Student: The site on SpoVG from Planctomycetes bacterium Pla163 mixes small alanines and greasy leucines with arginines and a glutamine. How can a nanobody cover the nonpolar surface while accommodating its polar neighbors?

The target is MTAPLVTDVRITAALRQDQDRGLLAYVSCTVAGVLRIDGLTVRRTRSGDTRLSLPARRDRRGLEHPYFEPLDAATERALEEAVLAALLGAGEGENS

The starting nanobody is EVQLVESGGGLVQAGGSLRLSCVASGITIGNNLMAWYRQPPGNERDWVATILEDITFYADSVKGRFTVSRDNAKNTLYLQMNSLEPEDTATYYCWDRDNRIWGQGTLVTVSS

Predicted starting complex, target first:
């Protein structure tokens, strides 16, 4: 049996003033059992979708530089799915 | 001992409204991450809505029609369902992620 890539997902609600600007929650989690990552955000887009964002800094040209990022699409999906399971109960409610 | 009990289901005509309740006993729901799921007849259980403190999330199929809320004084989670459609017919379950507990379900039938 293989261990899940993403474990120990923690979700904290953002402050109400930030929620009005579309920042809903902060997320931290453990990756591959060896790396704790923090500063992920859950945001509501203008269209009403819910999106996970990686923490990043902006340079003078306005380009974003993530502090960390998944190396491939499968890992990106695994991270997003783990957060969705924590928020929406998908992995926790296996009958969903 | 520890349980979640849903109520408020029933038969309603399309366009109607229902409010479901999920009363917790043996635990305090507080600010727990909680959710509503539904299982249509003969189908898999689908996610409907989630609440984290005051923040709510909705499946696309119910956005604008359903509202999840909670009343900590009554230790109760609610789902207000408006503009009901026949495809909303399902057994609705509440779920507490922090305690990993499901309710028994309450049946909602929406007739044409």
């Amino acid at each position: 049996m293989t261990a899940p890539l993403v474990t120990d997902v923690r979700i904290t609600a953002a402050l109400r003033q930030d929620q009005d600007r579309g920042l809903l929650a902060y997320v931290s989690c453990t990756v591959a059992g060896v790396l704790r990552i923090d500063g992920l955000t859950v945001r509501r887009t203008r269209s009403g979708d819910t999106r996970l964002s990686l923490p990043a800094r902006r340079d003078r040209r306005g380009l974003e530089h993530p502090y960390f990022e998944p190396l491939d699409a499968a890992t990106e999906r695994a991270l997003e799915e783990a957060v969705l399971a924590a928020l929406l109960g998908a992995g926790e409610g296996e009958n969903s | 001992e520890v349980q979640l009990v849903e109520s408020g289901g029933g038969l309603v005509q399309a366009g109607g409204s229902l409010r479901l309740s999920c009363v917790a006993s043996g635990i305090t729901i507080g600010n727990n991450l909680m959710a509503w799921y539904r299982q249509p007849p003969g189908n898999e259980r689908d996610w409907v809505a989630t609440i984290l403190e005051d923040i709510t999330f909705y499946a696309d199929s119910v956005k604008g029609r359903f509202t999840v809320s909670r009343d900590n004084a009554k230790n109760t989670l609610y789902l207000q369902m408006n503009s009901l459609e026949p495809e909303d017919t399902a057994t609705y379950y509440c779920w507490d992620r922090d305690n990993r507990i499901w309710g028994q379900g309450t049946l909602v039938t929406v007739s044409s």

Tutor: It needs matching shape as well as chemistry. Every structure and binding effect we discuss is computed, not measured. Numbering runs sequentially along each chain, without an antibody scheme, and substitutions are always in the binder.

Student: Is the interaction likely to be reinforced by L to Y at position 33 with T to Y at position 56?

Tutor: No, it is likely undermined. Binder L33, in CDR1, rests against target L87, while T56, in CDR2, only grazes target R44. With both tyrosines, no reliable pose emerges. Bulk may be the trouble, though neither can be singled out.

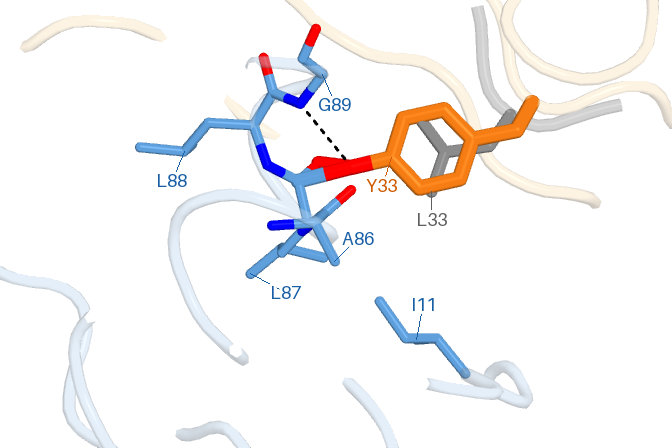
L to Y at position 33 near target A86 and L87, with the old side chain gray, the new orange and target residues blue. Only one of the repeated predictions is pictured each time, with dashes for its possible hydrogen bonds; the discussion ignores those that don't recur across predictions.

Student: True or false: I to L at position 55 would outperform the starting design.

Tutor: True, it is predicted to, and becomes the working design. This CDR2 residue keeps target A13 and L24 but releases Q19, which now hydrogen-bonds to binder D54. Binder W102 also reaches target N95. Leucine branches farther from the backbone than isoleucine, which may fit better here.

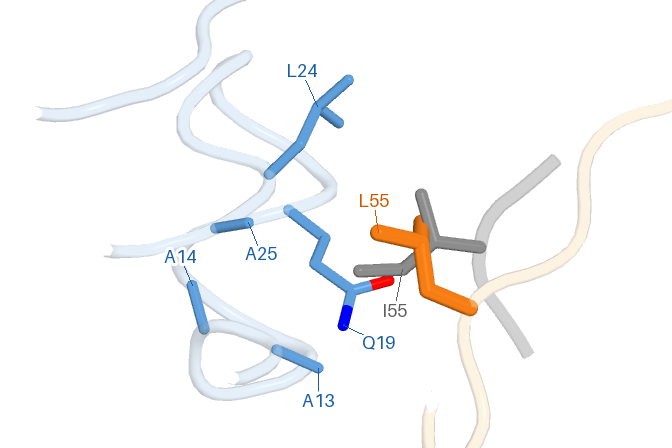
I to L at position 55, with target A13, Q19 and L24.

Student: Should L to Y at position 33, alone, be avoided?

Tutor: Yes, predicted binding drops sharply. L33 now lies against target A86, and tyrosine leaves the complex without a dependable placement. Its ring is probably too large.

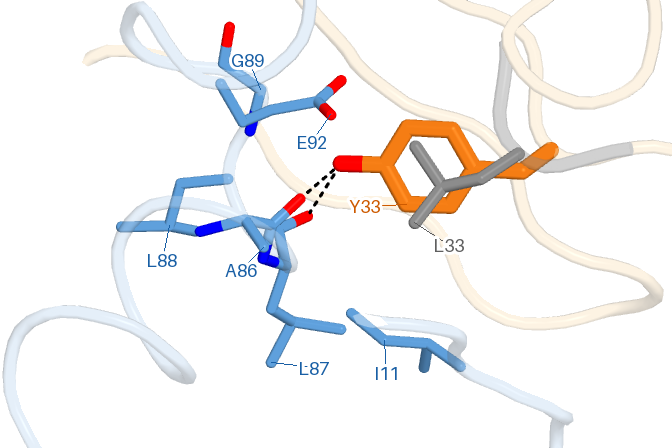
L to Y at position 33, with target I11, A86 and L87.

Student: Should we expect worse binding from L to I at position 55 with D to K at position 98?

Tutor: Yes, much worse, with no trustworthy pose. The first undoes the favored leucine beside target A13 and L24. The second reverses a CDR3 charge that has no steady partner, so contacts can't establish its share.

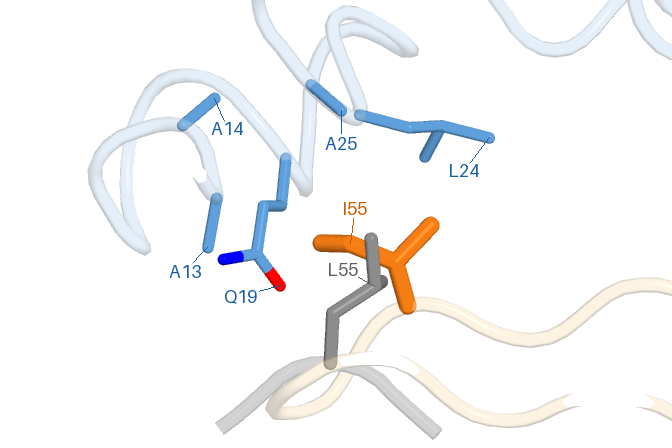
L to I at position 55, with target A13 and L24.

Student: Is L to M at position 55 tolerated without loss of affinity?

Tutor: No, much predicted affinity is lost, and the docking becomes uncertain. Methionine is also nonpolar, so target A13 and L24 seem to need leucine's particular shape.

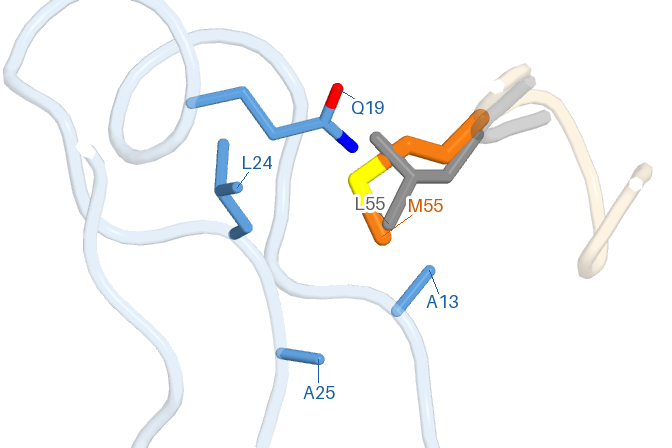
L to M at position 55, with target A13 and L24.

Student: Is binding likely to be reinforced by L to V at position 33, L to R at 52, D to Y at 98 and R to H at 100?

Tutor: No, it is likely badly undermined, with no convincing pose. L33 normally meets target A86, and L52, in CDR2, covers target I11, T12 and A13; the other two contribute little contact. Burying arginine's charge could be costly, but it isn't tested alone.

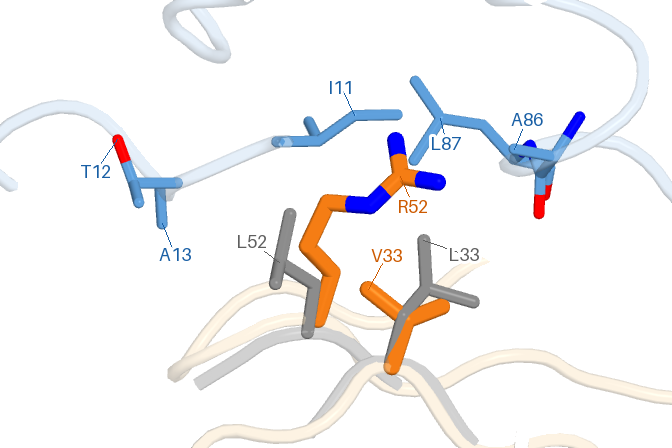
L to R at position 52 and L to V at 33, laid onto the earlier pose near target I11, A13 and A86.

Student: True or false: L to V at position 52 would outperform the working design.

Tutor: False, it is expected to fall far short, and finds no secure placement. Valine stays nonpolar but is probably too short to cover the target strand from I11 to A13.

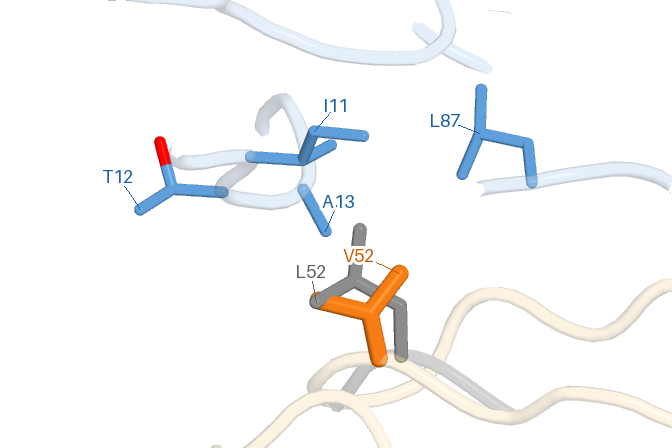
L to V at position 52, with target I11, T12 and A13.

Student: Should R to H at position 97 with R to K at position 100 be avoided?

Tutor: No, the pair boosts predicted binding and joins the working design. In CDR3, R97 hydrogen-bonds to target V9's backbone, touches A86 and forms a salt bridge with E92; H97 simply nestles against V9 and A86. K100 gives up a faint E92 contact, and the binder's D54 and W102 release target Q19 and N95. A compact ring may suit this spot, but the contacts don't readily explain the gain.

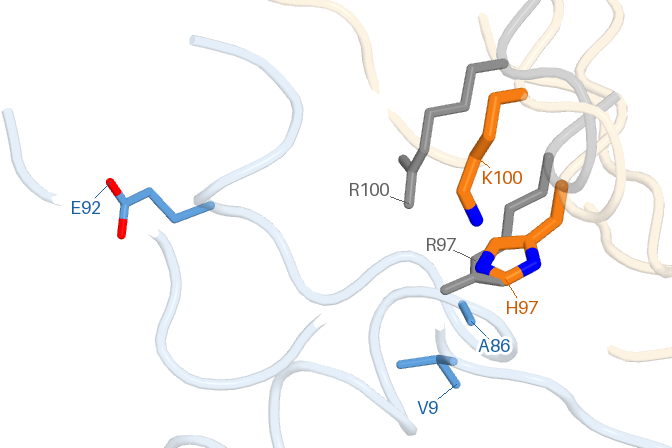
R to H at position 97 and R to K at 100, with target V9, A86 and E92.

Student: Should we expect worse binding from L to Y at position 33, T to S at 50, L to Q at 52 and D to Y at 98?

Tutor: Yes, far worse. The binder docks differently. T50's hydrogen bond to target L87's backbone goes, as do the leucines' contacts with A86 and the I11 strand. Y33 and S50 instead bond to target R61's backbone, Q52 brushes R58 and G62, and Y98 has no steady partner. These new bonds apparently can't replace the original fit.

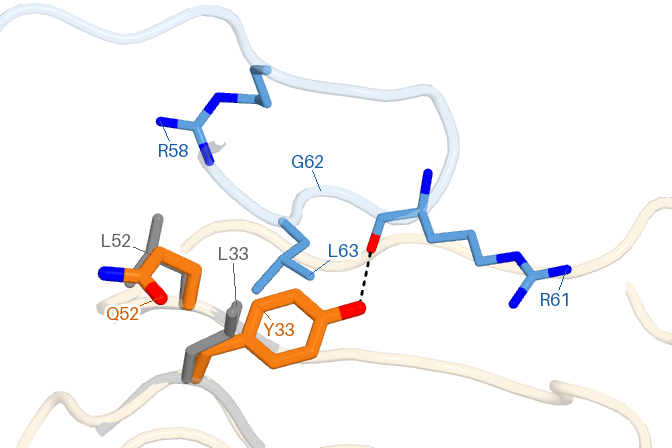
L to Y at position 33 and L to Q at 52, with the old binder laid onto the new pose near target R58, R61 and G62.

Student: Are N to D at position 31, D to N at 54, A to V at 59 and K to T at 100 tolerated without loss of affinity?

Tutor: Yes, predicted affinity even improves, and all four enter the working design. Position 54, in CDR2, trades its salt bridge with target R16 for a close contact with it and a hydrogen bond to Q19. A neutral amide may suit that polar edge, though the other three, lacking steady target contacts, could contribute indirectly.

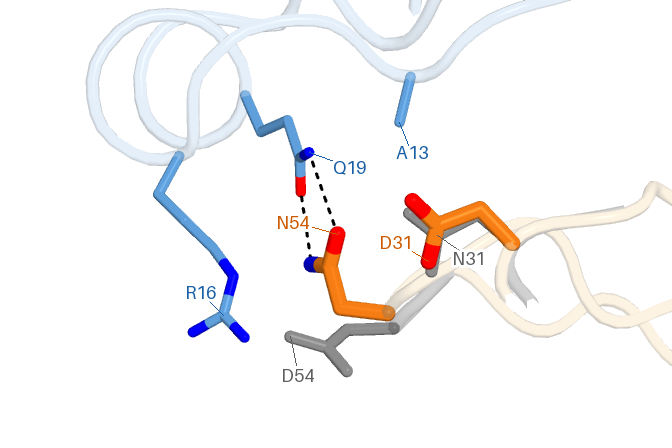
D to N at position 54 and N to D at 31, with target R16 and Q19.

Student: Is the interaction likely to be reinforced by F to A at position 57?

Tutor: No, it is likely severely undermined, leaving no credible pose. This CDR2 ring spans target L24, L87 and L88, and alanine's methyl presumably leaves them uncovered.

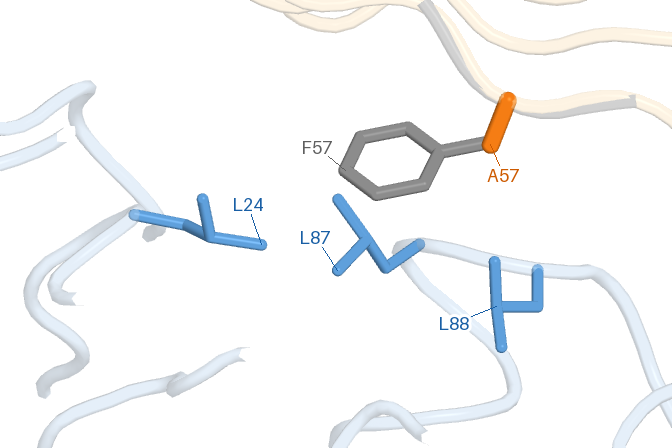
F to A at position 57, laid onto the earlier pose near target L24, L87 and L88.

Student: True or false: L to M at position 33, L to Q at 55, V to N at 59 and H to F at 97 would outperform the working design.

Tutor: False, the variant is predicted to do far worse and has no settled pose. It disturbs L33 against target I11 and A86, L55 against A13, Q19 and L24, and H97 against V9 and A86; V59 has no steady contact. A polar group at 55 is one plausible culprit.

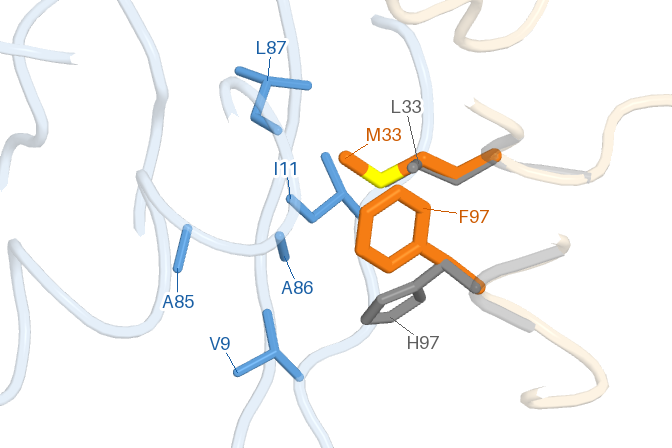
H to F at position 97 and L to M at 33, laid onto the earlier pose near target V9, I11 and A86.

Student: Should L to G at position 52 with N to Y at position 54 be avoided?

Tutor: Yes, modelled binding plummets and the placement is unresolved. Glycine removes the side chain covering target I11 to A13, while tyrosine replaces the amide bonded to Q19. Either could hurt.

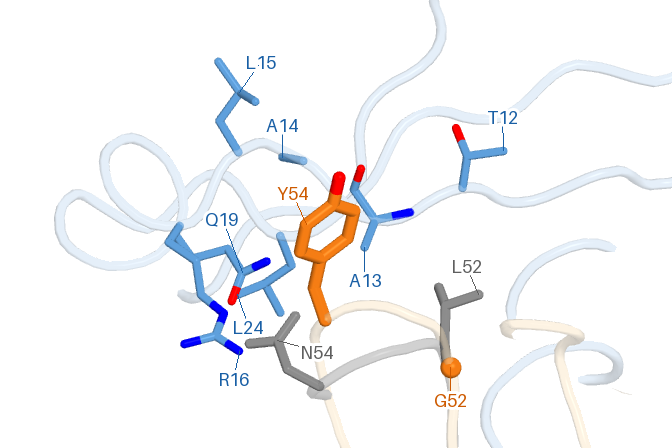
N to Y at position 54 and L to G at 52, laid onto the earlier pose near target A13, R16 and Q19.

Student: Should we expect worse binding from T to F at position 50, N to E at 54, L to N at 55 and H to L at 97?

Tutor: Yes, much worse, without a reliable pose. F50 lacks a hydroxyl for target L87's backbone, N55 puts polarity beside L24, and the side chains meeting R16 and V9 change too. Blame can't be divided.

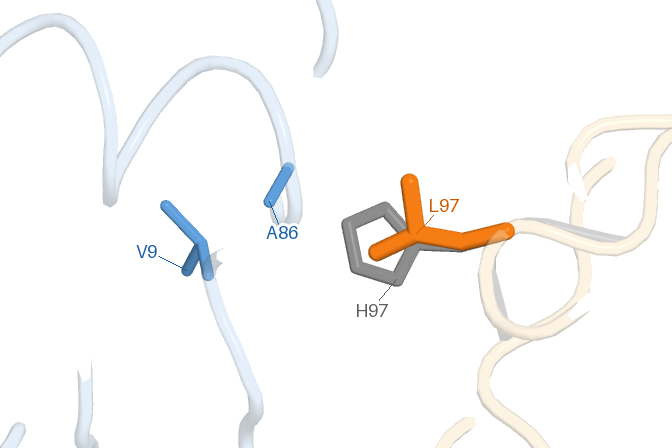
H to L at position 97, laid onto the earlier pose near target V9 and A86.

Student: Are N to F at position 54, L to V at 55, V to A at 59 and H to R at 97 tolerated without loss of affinity?

Tutor: No, predicted affinity falls steeply. F54 still touches target R16 but loses the Q19 bond, V55 no longer reaches A13, and binder L33 leaves target A86. A59 has no steady partner. Binder R97 and W47 gain bonds to the backbones of target V9 and L88, apparently too little compensation.

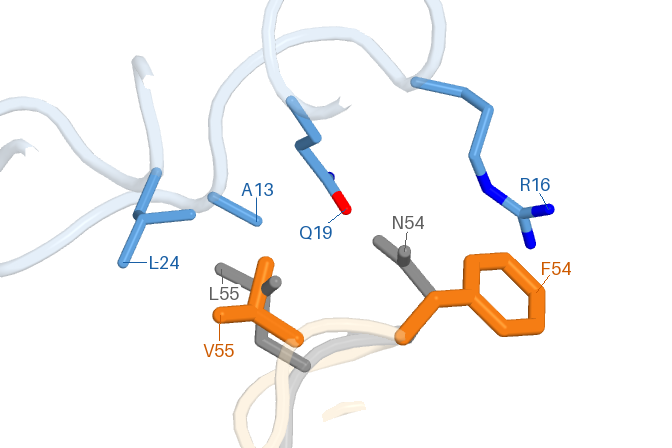
L to V at position 55 and N to F at 54, with target A13, R16, Q19 and L24.

Student: Is binding likely to be reinforced by N to S at position 54 with F to S at position 57?

Tutor: No, it is likely greatly undermined, with the docking in doubt. S54 may not reach target Q19, and S57 offers the target's leucines a small polar group. Losing that ring could suffice, as the alanine variant suggests.

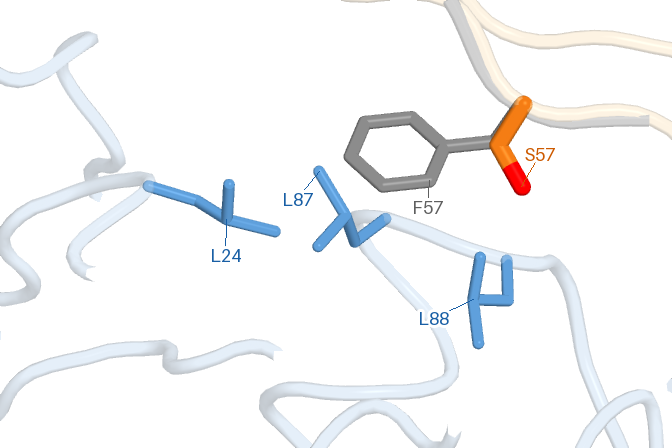
F to S at position 57, laid onto the earlier pose near target L24, L87 and L88.

Student: Which design comes out best?

Tutor: The working design, carrying D31, N54, L55, V59, H97 and T100. It is predicted to bind far better than the start, with moderate confidence in its interface.

Its sequence is EVQLVESGGGLVQAGGSLRLSCVASGITIGDNLMAWYRQPPGNERDWVATILENLTFYVDSVKGRFTVSRDNAKNTLYLQMNSLEPEDTATYYCWDHDNTIWGQGTLVTVSS

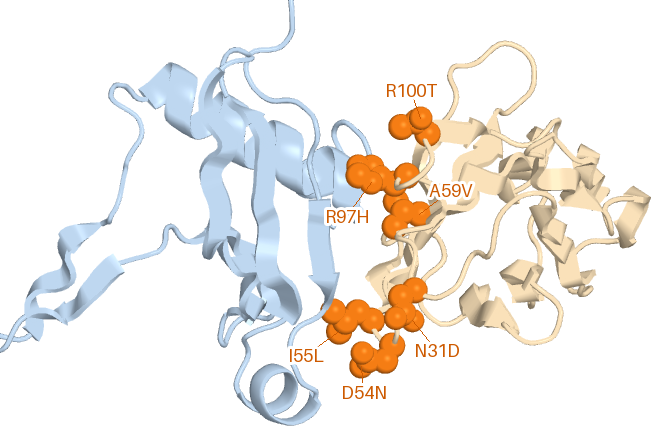
The final complex, with the target pale blue, the binder pale orange and changed side chains as orange spheres.

Student: What does this target want from a binder?

Tutor: The predictions favor closely fitted nonpolar side chains: binder L33 against target I11 and A86, L52 along I11 to A13, L55 beside A13 and L24, and F57 across L24, L87 and L88. Around them, binder W47 meets target L88 and G89, T50 bonds to L87's backbone, and D98 pairs with R10. The predictions also favor an amide at 54 for target Q19 and histidine at 97 for V9 and A86, though only as parts of combined substitutions. They discourage tyrosine at 33, shrinking 52 or 57, and replacing L55 even with similarly greasy residues.